# A minibinder against GrpE: the interface, change by change

The target was GrpE from Acidithiobacillus ferrooxidans, a member of the family of nucleotide exchange factors for the chaperone DnaK. The site was a largely helical surface, with nonpolar side chains along its middle and charged ones at its edge.

Target sequence: MNEEKEESPSTEAEGAGAEVVNWEERAETYRNDYLRALADIENLRKRHEKQVEDARNYAVDRFARELLPVVDSLELALASPVEGAESIALLRQGLENTLTLFAKALGKAGIAPIEMGEGRFDPHLHQAIAMVETEGEANRVLAVHQKGYVMHDRLLRPSMVSVSKAPKAAQ

Starting binder: SSEEEALRAIEEFLRRLERFLRGNEEFIREPEEMARNTDPDSERYRRLRERIEFRRDFHRDLLEIFERFREFLRRFR

Predicted structure:
């Protein structure tokens, strides 16, 4: 008989007239703990997603960082003049085939060169390393000194370019 | 001369290619390590294996290219 009337709520036995309030306070505490746990899970999920994205970016960046300088040197070799060097012209065909192989490797990683488009300077894609006065339209890309690259929708490195500017004609 | 300048540029390319080839084994090993932590029945595992195979084939092709160009350039020493 005594077992049924006093043992269920120990907190209620300590506070007479607070039995209903104690039950509501306990329920609210559990609810708040539950909501806090949900927030912690969401924060852990966001941290995990960030860690995965950072690891993916690091792996692509390192491969590209080591492959792109090799591609750059190959392109410089292809830009060398060949007139009067017919034996070197035969090597040029091999170099061009090799560049195709590199382009395929970069493409499988989702990496593509930045297209010139209409030739207008775009600070999101280009880095101006020289400004050259010209009679033509200002803000045009005049030369690409090193190709930039994108991976899907992310910039890996900008193109290093020379950009036109207006002459200082009216002083 | 223009021939000497072209040969020098090609030699620089070969030096950079050789350096890349020496480090390229790590680019194969890294996805292998990721694959060990991935469910072998998953699509992610299949893509990692494809990447490993591609990088091994790429490395083999580059070694062959390197040796061919090095042998050809010996004619200009």
């Amino acid at each position: 008989m005594n077992e049924e009337k006093e043992e269920s709520p120990s907190t209620e036995a300590e506070g007479a007239g607070a039995e209903v309030v104690n039950w509501e306070e306990r329920a609210e505490t559990y609810r708040n703990d539950y909501l806090r746990a949900l927030a912690d899970i969401e924060n852990l999920r966001k941290r995990h997603e960030k860690q995965v994205e950072d690891a993916r970016n690091y792996a692509v960046d390192r491969f590209a960082r080591e492959l792109l300088p090799v591609v750059d040197s190959l392109e410089l070799a292809l830009a060398s003049p060949v007139e009067g060097a017919e034996s070197i012209a035969l090597l040029r065909q091999g170099l061009e085939n090799t560049l195709t192989l590199f382009a395929k490797a970069l493409g499988k990683a989702g990496i593509a060169p930045i297209e010139m488009g209409e030739g207008r300077f775009d600070p999101h894609l280009h880095q101006a390393i020289a400004m050259v006065e010209t009679e033509g339209e200002a803000n045009r890309v005049l030369a690409v000194h090193q190709k930039g690259y994108v991976m899907h929708d992310r910039l890996l490195r900008p193109s290093m370019v020379s950009v036109s500017k207006a002459p200082k004609a009216a002083q | 001369s223009s021939e000497e300048e072209a040969l020098r540029a090609i030699e620089e390319f070969l030096r950079r290619l050789e350096r890349f080839l020496r480090g390229n084994e790590e680019f194969i090993r890294e996805p292998e390590e990721m694959a060990r932590n991935t469910d072998p029945d998953s699509e992610r595992y299949r893509r990692l294996r494809e990447r490993i195979e591609f990088r091994r084939d790429f490395h083999r092709d580059l070694l062959e290219i390197f040796e061919r160009f090095r042998e050809f350039l010996r004619r200009f020493r």

The binder had 77 residues and laid two helices against the site, helix 1 leading from the N terminus and helix 2 running back toward it. All structures and binding effects here were computed rather than measured, and may be mistaken.

## The contact faces of both binder helices

The first step put isoleucine in place of binder Ala9 and glutamate in place of Asp61, and predicted affinity was sharply reduced. Ala9 had rested on target Ala77, and isoleucine reached Leu76 as well. Position 61 only grazed target Leu101 with either side chain. Elsewhere, binder Glu3, Leu7 and Phe13 lost contact with target Ala85, Ile88 and Phe102, respectively. The branched isoleucine may have propped helix 1 away from the surface, although the two changes were never separated.

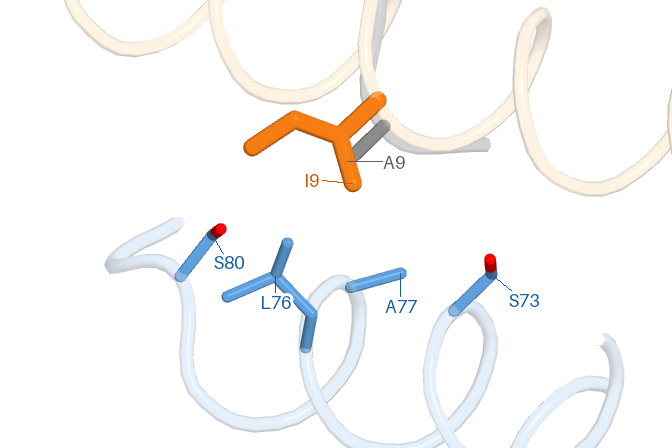
Isoleucine (orange) in place of binder Ala9 (gray), with target Ser73, Leu76, Ala77 and Ser80 in blue. Here and below, any dashes link polar atoms that lie close in one sampled model; some don't hold up in repeat predictions, and the text doesn't count them.

With tryptophan in place of Phe20 and glycine in place of Arg55, the binder was predicted to grip the target far worse. Phe20, on helix 1, had sat against target Phe63, Glu66, Leu67 and Val70, while Arg55, on helix 2, had leaned on Phe63. The variant could not be placed reliably on the target. The larger ring may not have fitted, or glycine may have loosened helix 2 while removing a contact.

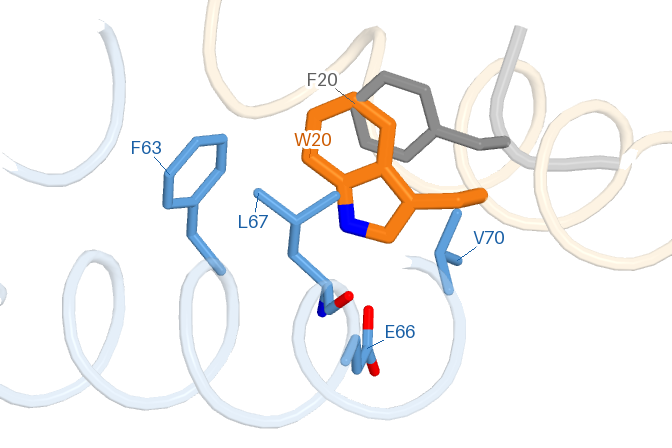
Tryptophan in place of binder Phe20, with target Phe63, Glu66, Leu67 and Val70.

Valine in place of Phe58, on helix 2, gave a binder expected to bind much more loosely. The ring had nestled among target Leu67, Leu101, Phe102 and Ala105, and without it no dependable binding arrangement emerged. Valine is also nonpolar, but it was probably too short to fill this hollow. As a lone change, it was direct evidence that the position mattered.

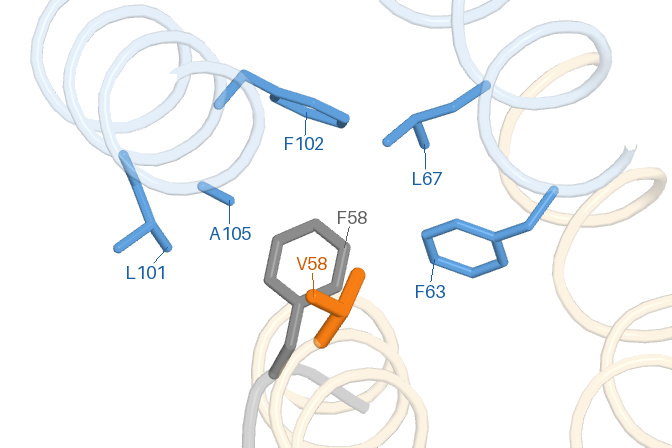
Valine in place of binder Phe58, with target Phe63, Leu67, Leu101, Phe102 and Ala105.

Tyrosine in place of Phe72, late in helix 2, left the modelled interface about as strong as before. Phenylalanine had touched target Ser87 and Leu91. Tyrosine kept only Leu91, while binder Glu3 picked up a hydrogen bond to Ser87. This end of the site seemed able to accommodate a hydroxyl, but nothing was gained overall, and the starting design remained the current lead.

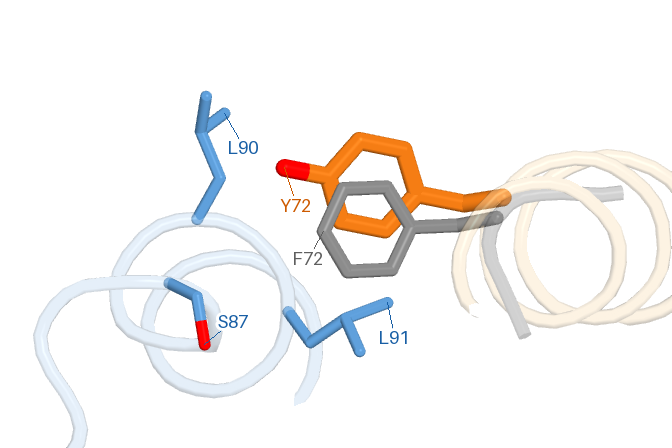
Tyrosine in place of binder Phe72, with target Ser87, Leu90 and Leu91.

## Along helix 1, from target Glu66 to Leu91

For leucine in place of Gly23, the model expected binding to rise. Glycine had made no lasting contact, whereas leucine lay against target Glu66. A glutamate has a nonpolar stretch behind its charged tip, which can make a reasonable partner for leucine. Leucine also favors a helix much more than glycine does, so it may have steadied helix 1. This variant became the current lead.

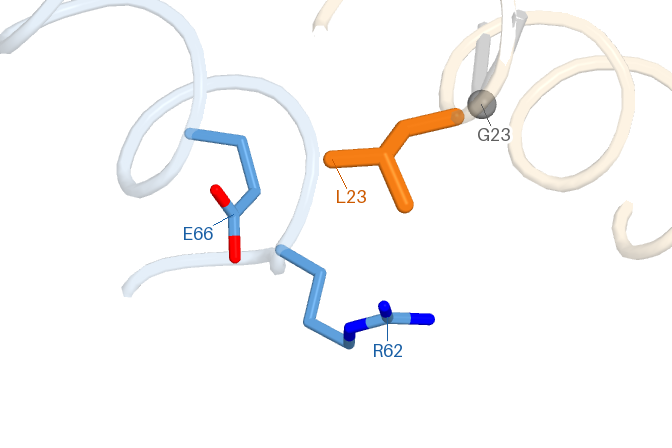
Leucine in place of binder Gly23, with target Arg62 and Glu66.

The form with threonine in place of Arg16 performed worse than the current lead in the predictions. Arginine had lain across target Val70, and threonine touched both Val70 and Ser73, so the contacts did not explain the decline. One possibility was that threonine, which branches close to the backbone, suited the middle of a helix less well.

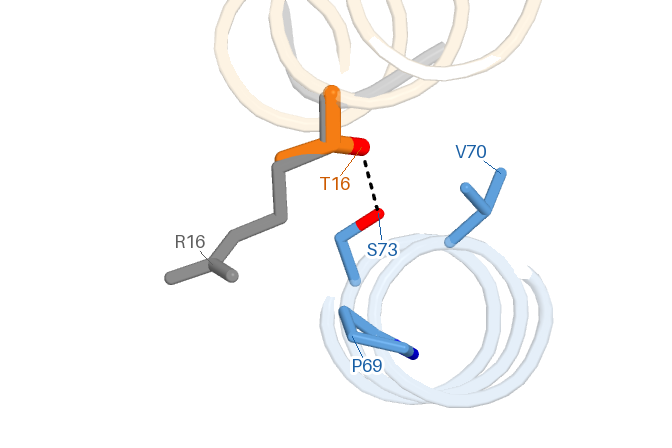
Threonine in place of binder Arg16, with target Pro69, Val70 and Ser73.

Predicted affinity after putting asparagine in place of Leu23 was reduced. The contact with target Glu66 disappeared, and binder Arg47 came close to the similarly charged target Arg56. Asparagine is near leucine in size, but it is polar and less at home in a helix. Together with the glycine result, this suggested that position 23 benefited from nonpolar packing, helix stability or both. Leu23 stayed.

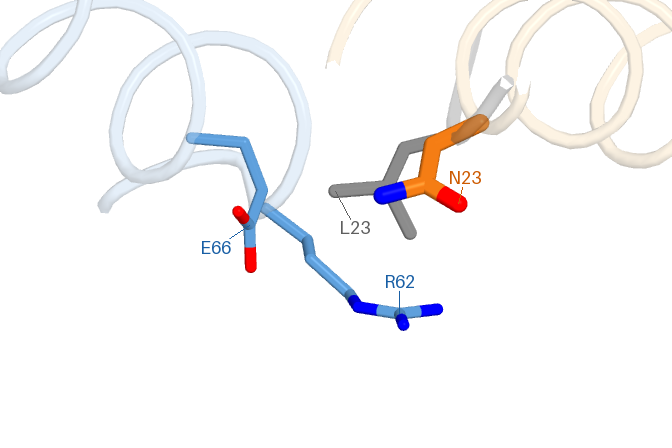
Asparagine in place of binder Leu23, with target Arg62 and Glu66.

With leucine in place of Arg19 and asparagine in place of Arg55, the binder's predicted grip was about the same. Arg19 had formed a salt bridge with target Glu66, and leucine found no steady partner. Arg55 had paired with target Asp61 and leaned on Phe63, whereas asparagine rested against target Arg56 and hydrogen-bonded to it. The binder also sat differently on the target, so the tie said little about the worth of those salt bridges in the original arrangement. Neither change was kept.

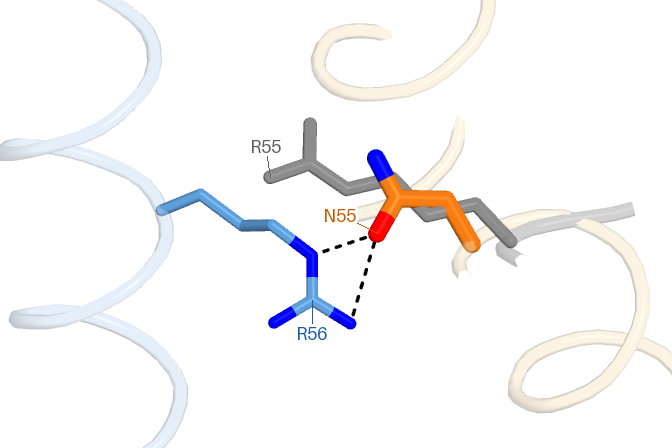
Asparagine in place of binder Arg55 beside target Arg56, with the previous binder overlaid on the new pose.

Threonine in place of Ile10 gave a binder expected to bind much like the current lead. Isoleucine had touched target Leu91 and Leu95, and threonine held only Leu91. Binder Phe13 gained target Thr98, while Phe76 lost Ile88. Position 10 apparently tolerated a smaller, partly polar side chain, perhaps because threonine retains a branch and a methyl group. Ile10 was retained.

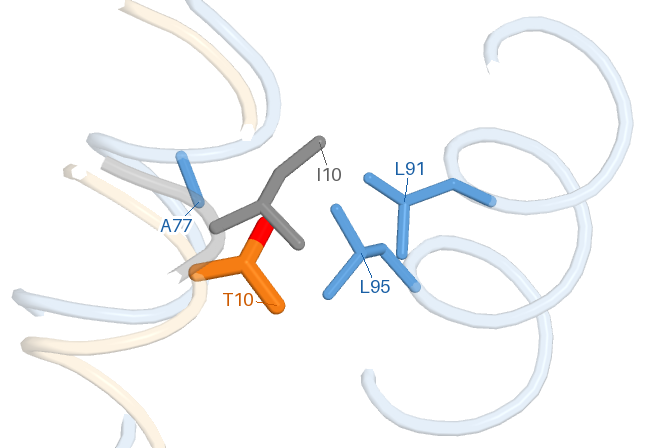
Threonine in place of binder Ile10, with target Ala77, Leu91 and Leu95.

## Around target Phe63 and Phe102

The model indicated that isoleucine in place of Phe27, together with leucine in place of Phe58, greatly weakened the interface. Phe27, on helix 1, had covered target Arg62, Phe63 and Glu66, but isoleucine reached only Arg62. Leu58 kept target Phe63 and Ala105 while losing Leu67, Leu101 and Phe102. Binder Ser2 also left target Pro81. Both replacements were nonpolar, which pointed to size and shape as the problem. That agreed with the earlier valine at position 58, though the blame here could not be divided.

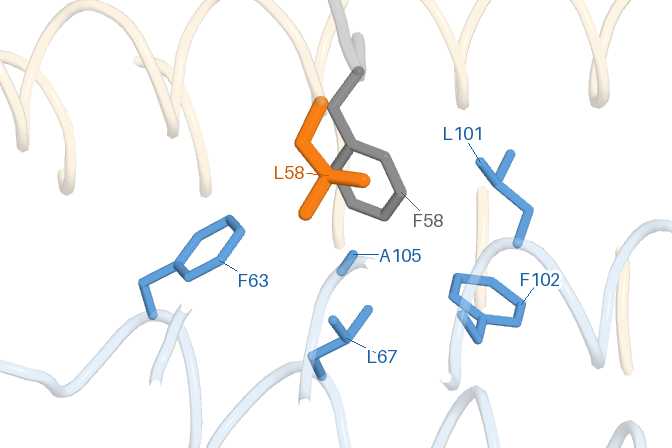
Leucine in place of binder Phe58, with target Phe63, Leu67, Leu101, Phe102 and Ala105.

For isoleucine in place of Phe27 combined with alanine in place of Phe54, binding was expected to fall steeply. This time Ile27 kept the ring's contacts with target Arg62, Phe63 and Glu66. Ala54, on helix 2, no longer reached target Ala105 and Lys108, where phenylalanine had rested. Binder Arg16 and Leu23 also slipped off target Val70 and Glu66. Removing the ring at 54 plausibly contributed, but isoleucine could have touched the same neighbors as Phe27 while fitting them less well.

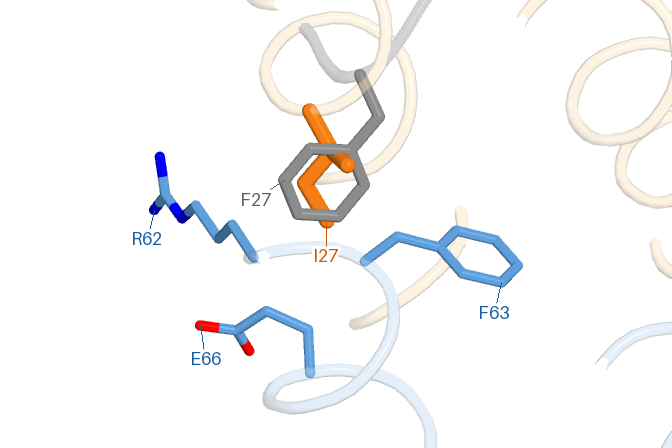
Isoleucine in place of binder Phe27, with target Arg62, Phe63 and Glu66.

The form with tyrosine in place of Phe13 and glutamine in place of Phe27 was predicted to perform far worse than the current lead. Tyr13 preserved the contacts with target Val70, Ser73, Leu74, Leu95 and Phe102, though it brought a hydroxyl into mostly nonpolar surroundings. Gln27 traded broad packing for a hydrogen bond to target Arg62. Binder Arg55 gained a salt bridge to target Glu66 and Ile65 reached Leu101, but binder Ser2, Arg16 and Phe54 each lost a partner. The new polar interactions seemed poor compensation for lost packing, and either change could have been responsible.

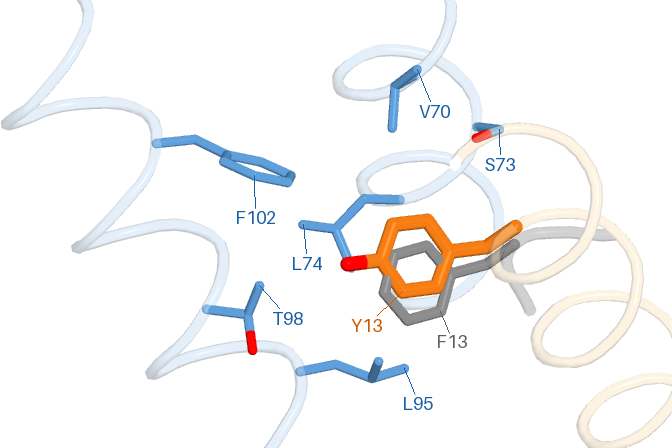
Tyrosine in place of binder Phe13, with target Val70, Ser73, Leu74, Leu95, Thr98 and Phe102.

## The ends of the site, at target Ile88 and Arg62

Predicted affinity after putting tryptophan in place of Ala6 and serine in place of Phe69 was improved. Ala6, early in helix 1, had only brushed target Ser80, Pro81 and Val82. Tryptophan spread across Ser80, Val82, Ile88 and Leu91. On helix 2, Phe69 had lain against target Leu91, Gly94 and Leu95, and serine scarcely reached the two leucines. Binder Phe72 gained target Ile88, while binder Ser2, Leu7 and Ile10 lost Pro81, Ile88 and Leu91, respectively.

In effect, a large ring moved from one helix to the other. Tryptophan may have covered this patch better, with serine making room, but neither was tested alone. Both changes passed into the current lead.

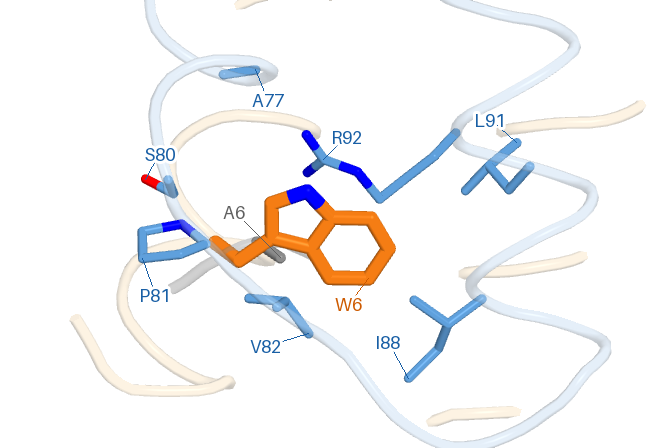
Tryptophan in place of binder Ala6, with target residues including Ser80, Val82, Ile88 and Leu91.

With alanine in place of Phe27, the binder was predicted to grip far worse. The packing against target Arg62, Phe63 and Glu66 vanished. So did the salt bridges from binder Arg19 to Glu66 and from Glu26 to Arg62, along with Phe20's contact with Val70. At the opposite end, binder Glu3 and Ile10 gained contacts and Trp6 hydrogen-bonded to the backbone of target Ala77, without offsetting the loss. This lone change suggested that Phe27 held its end of the binder in position for its neighbors.

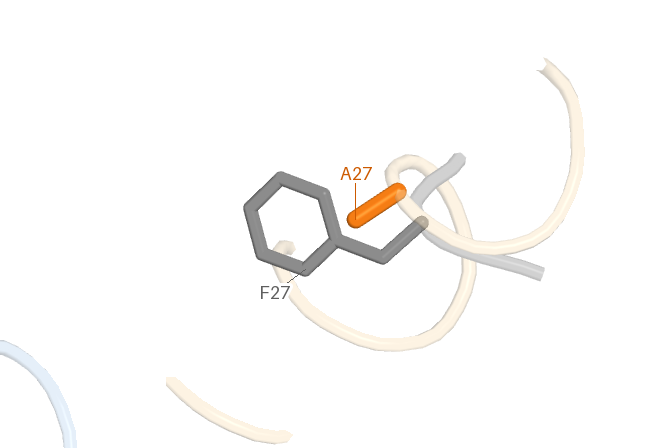
Alanine in place of binder Phe27, with the previous binder overlaid on the new pose and no target residue near enough to draw.

Alanine in place of Phe27, paired with asparagine in place of Ser69, gave a binder expected to bind more loosely than the current lead. Ala27 again had no steady partner, and Asn69, like serine, only skimmed target Leu91 and Leu95. Binder Arg19, Glu26 and Arg55 lost their salt bridges, while Ile10 gained target Leu95 and Phe54 gained Phe63. The drop was smaller than with alanine alone, which the contacts at position 69 did not explain. Neither change was adopted.

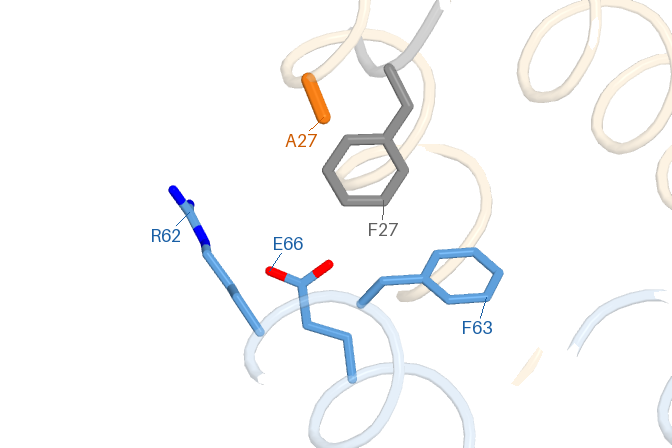
Alanine in place of binder Phe27, with target Arg62, Phe63 and Glu66.

## The whole interface

The best design carried leucine in place of Gly23, tryptophan in place of Ala6 and serine in place of Phe69. It was predicted to bind far better than the starting design, and its interface was modelled with confidence.

Final binder: SSEEEWLRAIEEFLRRLERFLRLNEEFIREPEEMARNTDPDSERYRRLRERIEFRRDFHRDLLEIFERSREFLRRFR

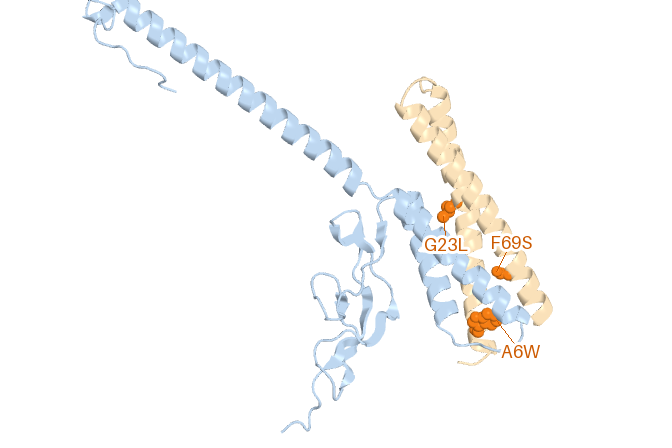
The final complex, with the target in pale blue, the binder in pale orange and the side chains that differ from the start as orange spheres.

The predictions favored broad aromatic packing on this target. The clearest cases were binder Phe58, among target Phe63, Leu67, Leu101, Phe102 and Ala105, and binder Phe27, across Arg62, Phe63 and Glu66. Every variant that replaced either one fared worse. Binder Phe13, Phe20 and Phe54 also looked worth keeping, though each was changed only alongside another residue.

Toward the edges, the predictions favored a nonpolar, helix-forming side chain at binder position 23 against target Glu66, arginine over threonine at 16, and Trp6 paired with a small residue at 69 near target Ile88 and Leu91. Salt bridges from binder Arg19, Glu26 and Arg55 bordered the packing, but their separate value remained unknown. Positions 10 and 72 accepted a hydroxyl-bearing side chain with little effect. The predictions argued against shrinking the rings at 27 and 58, exchanging nonpolar packing for polar side chains at 23 or 27, and, less certainly, adding bulk at 9 or 20.